A leucine on one of the target's helices sits in the middle of this site, with both helices of the starting minibinder lying against it. The target is a STAS/SEC14 domain-containing protein from Rufibacter, and the binder has 73 residues.

Target sequence: MDPKASLLQHTSLYELNLYPLEQILQLTWLQPPSSKEYETGTLALLETLKQHPLKKLVVDCSNRGNPAPQDLLWLTHRVFPFFCAMEVKYLALVVPQNPDHARNLESCIMTAQVTFLLQFFHTTKDATKWLAQVNEPMESKPMAQVED

Starting binder: NRLRSRIFEFILMVLQSVAEKVKKGKIDPEKKKELIEMLEDKIERLEKKFGEPFLSKEERKKIRKTLEELKKA

This is the structural model for those sequences.
């Protein structure tokens, strides 16, 4: 049996998937949202994180379009502190290859103080590869009896 | 330095985006208020983190003038 994603929510704008073997919660944008729709879908991710408090997140923005600057302000001012409070450890952002998109997002993220590691990728495949590597057992102390 | 320049550019992008929507009548007044409050709070937190103003006198003046105009619109 191939342990695959559990589809938690699907709308015309986004999907939420849980990957139980990899311990990943993933939000995938299917179409560009308005700012209001962006907030709605992102809040759905936060609610799902409360129900499934996983430490590895993927947000696939390949089909999101260019974010409005105010959406990036909201993301770093409201959403990132919630990720920190939920003790998220890794956030992978899958972004289109548009260099202005990456530059604007990087500038916005630099205004935030976060306790998780964040990396950018151009494909979900590379993002999940990175997230698999952070669990390398010999260095991650998988026996809970040792120091974090 | 480079971090401070990027932060200033981001603040200006947000201000410009909100100002454009206000000029076109395309922003809900409560959303405008919320965005201004978040931006002011972020600036305040960044200034406390650095232990001194991280923006130049001219940059602060420009930002505050724009914010006051937006609040009145």
């Amino acid at each position: 049996m191939d342990p695959k994603a559990s589809l938690l929510q699907h709308t015309s704008l986004y999907e939420l998937n849980l990957y139980p073997l990899e311990q990943i919660l993933q939000l995938t944008w299917l179409q560009p949202p308005s700012s209001k729709e962006y907030e709605t879908g992102t809040l759905a991710l936060l609610e799902t994180l409360k129900q499934h408090p996983l430490k590895k997140l993927v947000v696939d923005c390949s089909n999101r379009g260019n974010p409005a600057p105010q959406d990036l302000l909201w993301l770093t001012h409201r959403v990132f502190p919630f990720f920190c409070a939920m003790e998220v450890k890794y956030l992978a952002l899958v972004v289109p290859q548009n260099p202005d998109h990456a530059r604007n997002l990087e500038s916005c993220i630099m205004t935030a103080q976060v306790t998780f590691l964040l990396q950018f990728f151009h494909t979900t495949k590379d993002a999940t590869k990175w997230l698999a590597q952070v669990n390398e057992p010999m260095e991650s102390k998988p026996m809970a009896q040792v120091e974090d | 330095n480079r971090l401070r320049s990027r932060i200033f550019e981001f603040i200006l992008m947000v201000l410009q985006s909100v100002a454009e929507k206000v000029k076109k009548g395309k922003i809900d007044p409560e959303k405008k208020k919320e965005l201004i409050e978040m931006l002011e709070d972020k600036i305040e937190r960044l200034e406390k983190k650095f232990g001194e103003p991280f923006l130049s006198k001219e940059e602060r003046k420009k930002i505050r003038k724009t914010l006051e105009e937006l609040k009145k619109a």

That leucine is the target's L73. Binder helix 1 runs past the target's P69 and residues 103 to 111, while helix 2 crosses Q70 to R78 and reaches Q113. Every structure and binding outcome here comes from computation, not experiment. Each round changes the binder and compares it with the reference, the best design so far.

## Round 1: M38D and R45N

On helix 2, M38 rests against the target's L73, W74, H77 and R78, while R45 grazes H77. With both changed, the design ranks about level, and the reference stays. D38 keeps H77 and forms a salt bridge with R78, which may offset the lost packing. N45 makes no lasting contact.

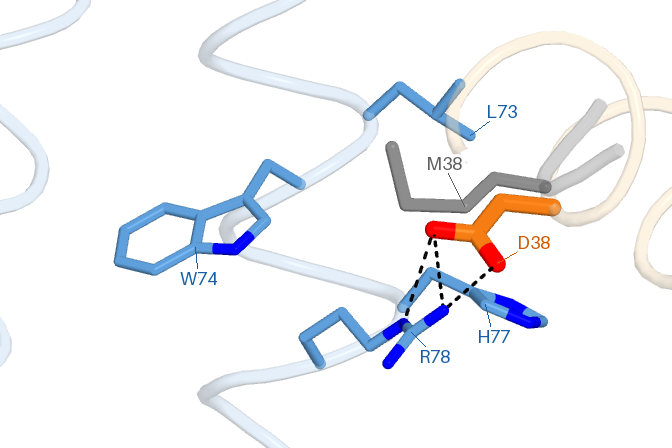
M38D beside target L73, W74, H77 and R78, with the old side chain gray, the new one orange and target residues blue. Dashes in these pictures mark polar contacts in a single prediction; the discussion ignores those that don't recur across predictions.

## Round 2: L3R and A19I

Both positions lie on helix 1, where L3 leans on the target's M110 and A19 has no steady partner. Predicted affinity rises, and the pair enters the reference. R3 only brushes M110 and I19 stays clear of the target, but binder R6 gains hydrogen bonds to S107 and the R103 backbone. The helix may settle differently, though neither change can be credited alone.

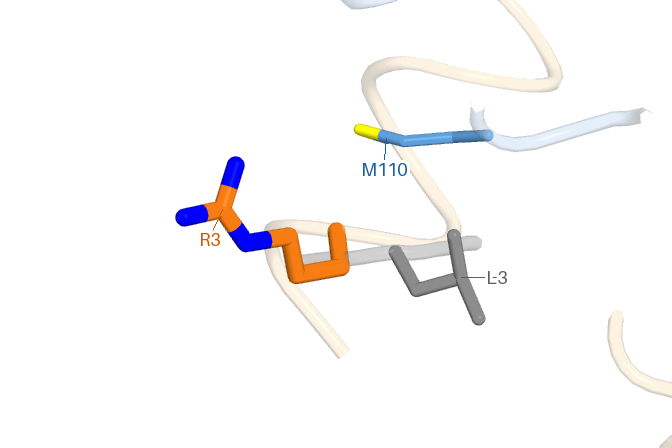
L3R near target M110.

## Round 3: L35W

L35, on helix 2, lies against the target's Q70. Tryptophan here ranks far lower and is dropped. It still touches Q70, but binder K21 loses its hydrogen bond to that residue, and R6 its bond to the R103 backbone. The bulky double ring may shift how the binder sits.

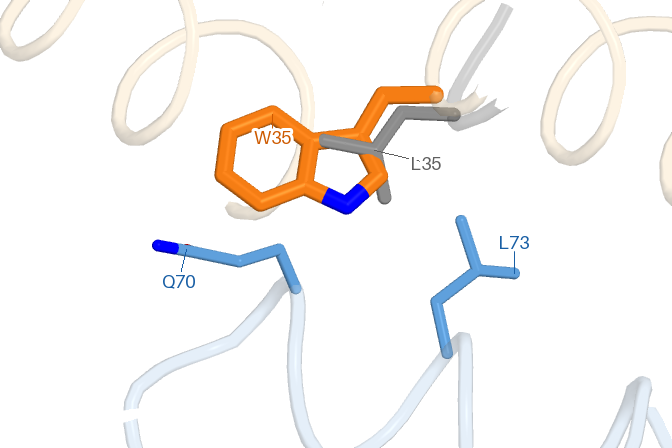
L35W with target Q70 and L73.

## Round 4: L39Q

One turn along helix 2, L39 contacts the target's L73. The glutamine version is less likely to bind, by the model, so leucine stays. Q39 reaches the same residue, but a polar amide is probably a poor partner for a hydrocarbon side chain that cannot hydrogen-bond to it.

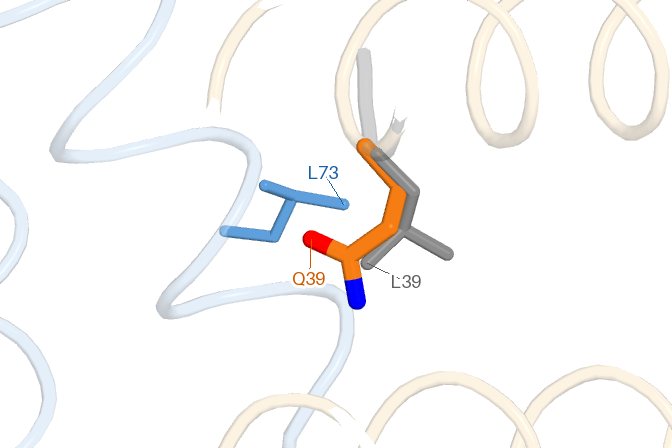
L39Q against target L73.

## Round 5: R6L and M38A

R6, on helix 1, hydrogen-bonds to the target's S107 and R103 backbone and lies on M110, despite R103's nearby positive charge. M38 covers L73, W74, H77 and R78. Predicted affinity falls sharply, and neither change is kept. L6 only skims its neighbors, and A38 retains just L73 and H77. Either loss could be responsible.

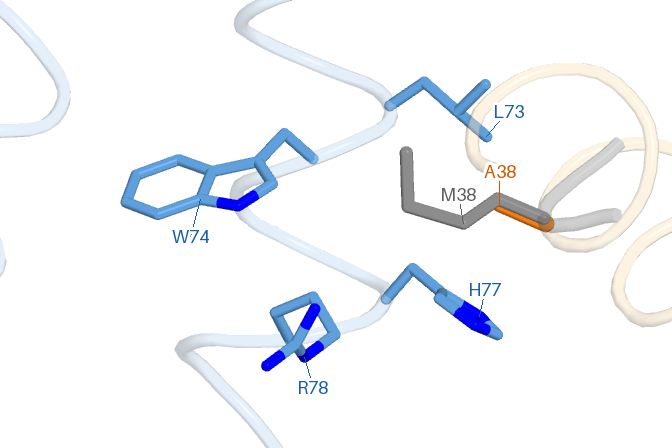
M38A with target L73, W74, H77 and R78.

## Round 6: F10Y

F10 projects from helix 1 among the target's L72, S107, C108 and T111. Adding a hydroxyl is computed to be unfavorable, and the reference stands. Y10 hydrogen-bonds to the L73 backbone but leaves L72, while binder R6 and K42 each lose a backbone hydrogen bond. The pocket seems too snug for the extra atom.

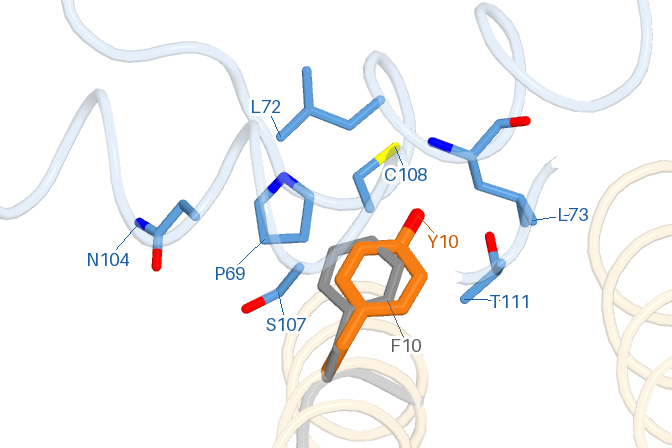
F10Y among target P69, L72, L73, N104, S107, C108 and T111.

## Round 7: R6Q and I7F

R6 holds the target's R103, S107 and M110, and its neighbor I7 nestles against M110 and T111. The double change ranks much lower and is set aside. Q6 keeps only M110, and F7 only T111. The missing hydrogen bonds are a plausible cause, but so is a poorly fitting ring.

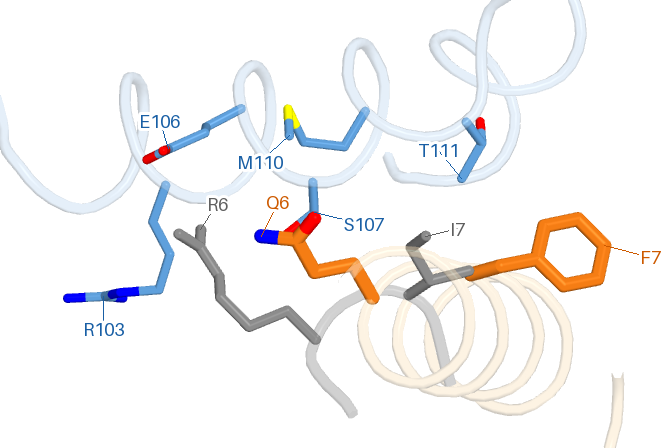
R6Q and I7F with target R103, E106, S107, M110 and T111.

## Round 8: M38S

M38, which spans the target's L73, W74, H77 and R78, now changes alone. By the model, the serine design is far less likely to bind, and it is discarded. Its placement is too uncertain for contacts to be read. Serine presumably offers neither methionine's broad packing nor aspartate's charge.

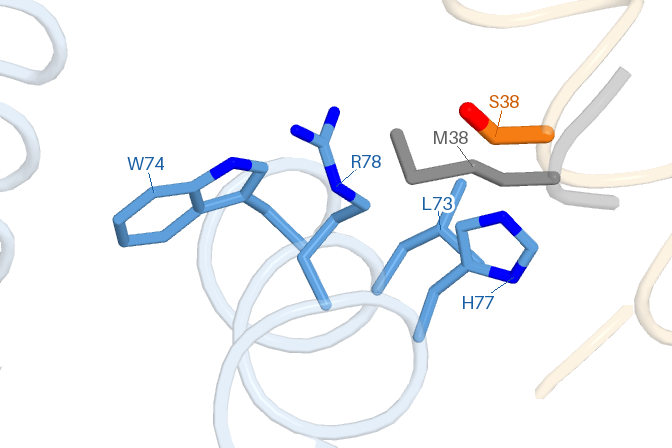
M38S with target L73, W74, H77 and R78.

## Round 9: K31L

K31, on helix 2, forms a salt bridge with the target's E39. Leucine brings a large fall in predicted affinity, so lysine remains. L31 finds no stable partner, and the distant binder R6 loses both hydrogen bonds. The charge pair may anchor one edge and so steady the whole interface.

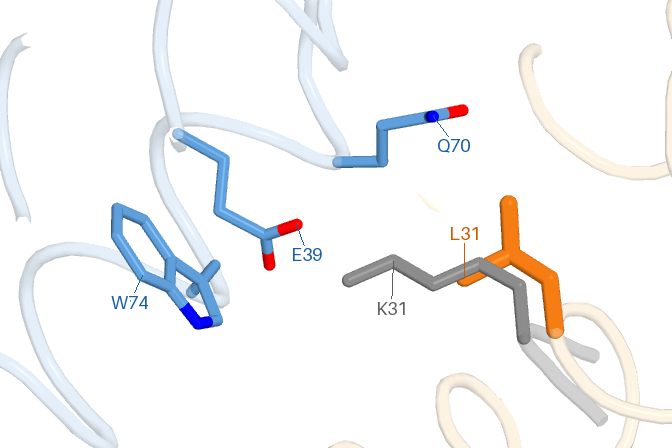
K31L near target E39, Q70 and W74.

## Round 10: K49R

At the far end of helix 2, K49 lightly touches the target's M110, A112 and Q113. The arginine design ranks higher and becomes the reference. R49 hydrogen-bonds to the backbone of M110 and A112 and rests on Q113. Carbonyls are often exposed where a helix ends, and arginine's broad guanidinium group can likely bridge two more readily than lysine's amine.

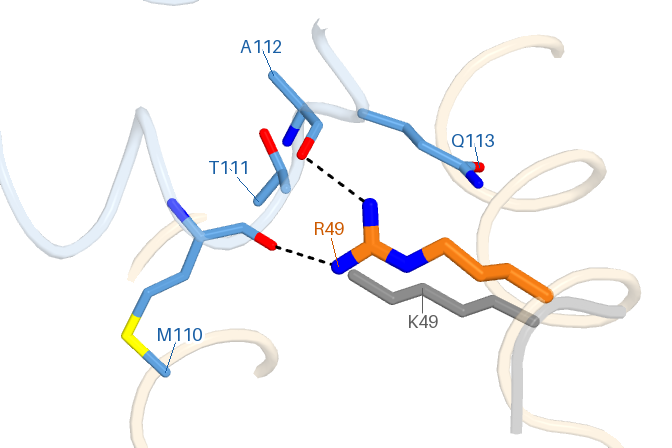
K49R with target M110, T111, A112 and Q113.

## Round 11: R49Q

R49 starts with those two bonds to the target's backbone and its contact with Q113. Glutamine is computed to be unfavorable, and arginine is retained. Q49 still meets Q113 but makes neither bond, probably because it is shorter and uncharged.

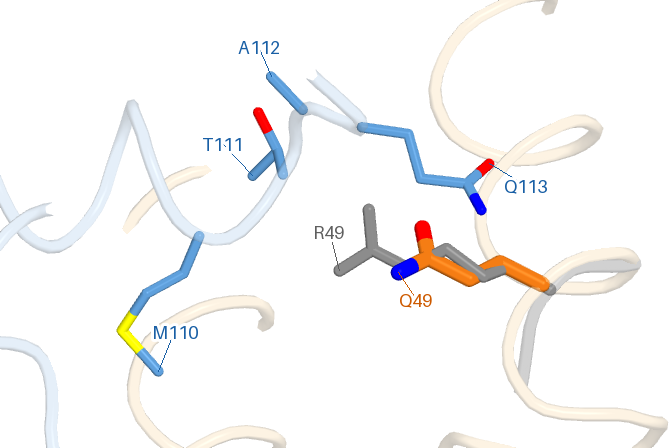
R49Q with target M110, T111, A112 and Q113.

## Round 12: R45E

R45, on helix 2, makes only glancing contact with the target's H77. Reversing its charge leaves predicted affinity about the same, and the reference is unchanged. E45 is just as peripheral, which suggests that charge matters little here.

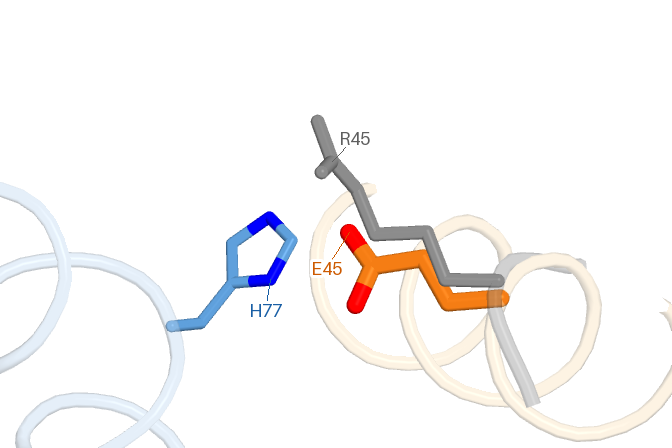
R45E near target H77.

## Round 13: L35Y

L35 still sits against the target's Q70. With tyrosine, the design is more likely to bind, by the model, and takes over as the reference. Y35 keeps that contact, and Q70 also gains packing from binder V14 and a hydrogen bond from S17. A single ring may fill the space that tryptophan overcrowds. The S17 bond alone is no explanation, since it also appears with tryptophan.

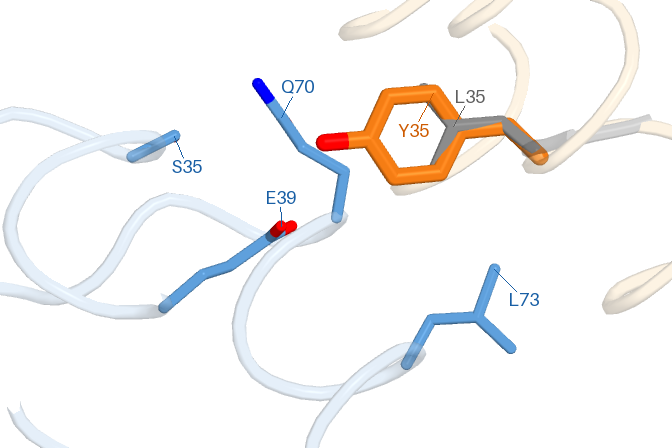
L35Y with target S35, E39, Q70 and L73.

## Round 14: R6W

In this reference, R6 has a salt bridge to the target's E106 as well as its two hydrogen bonds and its contact with M110. Tryptophan ranks lower and is not adopted. W6 lies on E106 and M110 without those polar links, so bulk apparently cannot replace them.

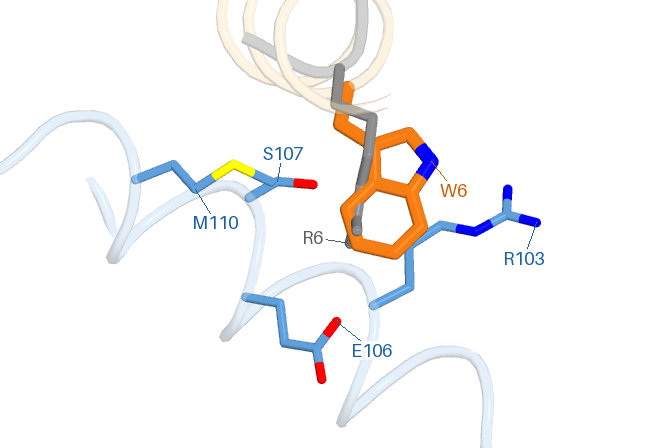
R6W with target R103, E106, S107 and M110.

## Round 15: I27M

I27, in the loop between the binder's helices, just brushes the target's Q70. Methionine is computed to be roughly neutral, and the reference holds. M27 has no consistent target contact, so this position probably contributes little directly.

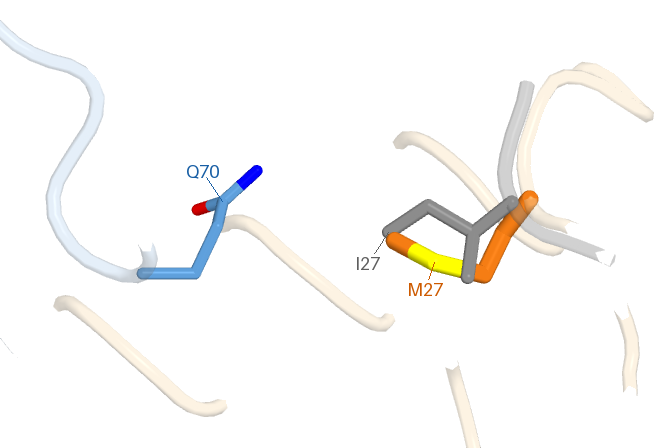
I27M near target Q70.

## Round 16: M38H

M38 now lies across the target's L73, W74 and H77. Predicted affinity falls steeply with histidine, which is rejected. H38 touches L73, H77 and R78 but misses W74, and binder R6 loses its hydrogen bonds. A rigid, polar ring may fit badly here while lacking aspartate's negative charge for R78.

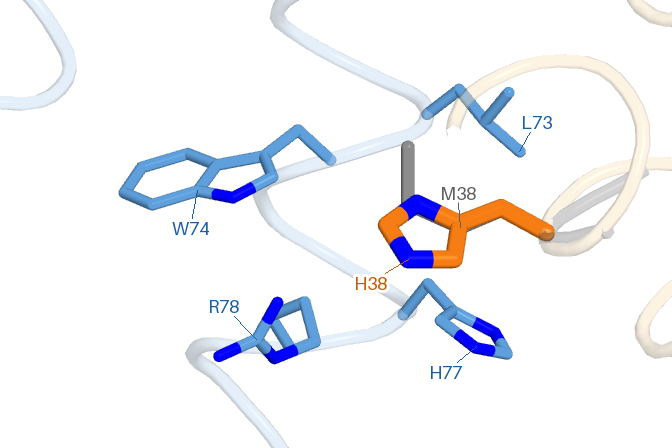
M38H with target L73, W74, H77 and R78.

## Round 17: M38I

The same methionine, on the target's L73, W74 and H77, becomes isoleucine. This design ranks lower, so M38 stays. I38 keeps L73 and H77 but loses W74. Hydrophobicity alone seems insufficient, as the shorter, branched side chain lacks methionine's flexible reach.

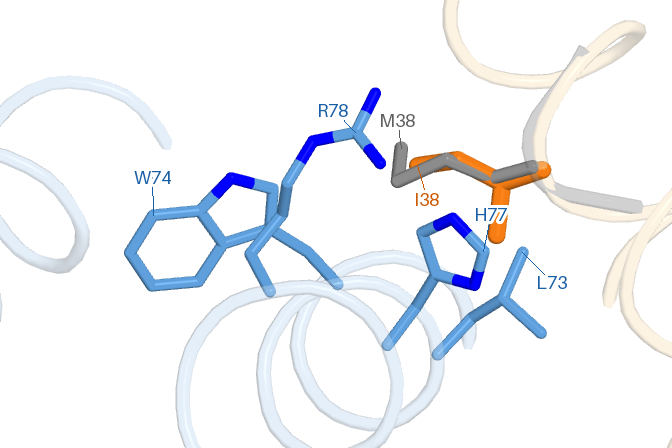
M38I with target L73, W74, H77 and R78.

## The resulting design

The best design overall comes from round 13 and carries L3R, A19I, L35Y and K49R. It ranks far higher than the start, and its interface is predicted with confidence.

Final binder: NRRRSRIFEFILMVLQSVIEKVKKGKIDPEKKKEYIEMLEDKIERLEKRFGEPFLSKEERKKIRKTLEELKKA

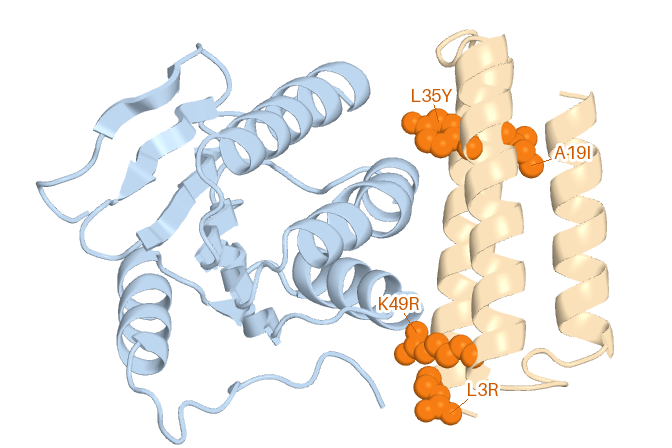
The whole final complex, with the target pale blue, the binder pale orange and side chains that differ from the start as orange spheres.

## What this target wants

At the center, the predictions favor well-fitted nonpolar side chains: F10 between the target's L72 and T111, L39 on L73, and M38 reaching W74. Tyrosine at binder position 35 suits the target's Q70. Binder I7, M13, V14, K42 and L46 also line the interface, though none is tested alone.

Around the edges, the predictions favor positive side chains with specific partners: R6 for the target's E106, S107 and R103 backbone, K31 for E39, and R49 for the backbone of M110 and A112. Binder positions 27 and 45 appear tolerant.

The predictions argue against added polarity at binder positions 10 and 39, tryptophan at 6 or 35, and removing the charge at 31 or 49. At position 38 they disfavor serine, histidine and isoleucine. Only aspartate, paired with the target's R78 and tried alongside R45N, keeps level with methionine.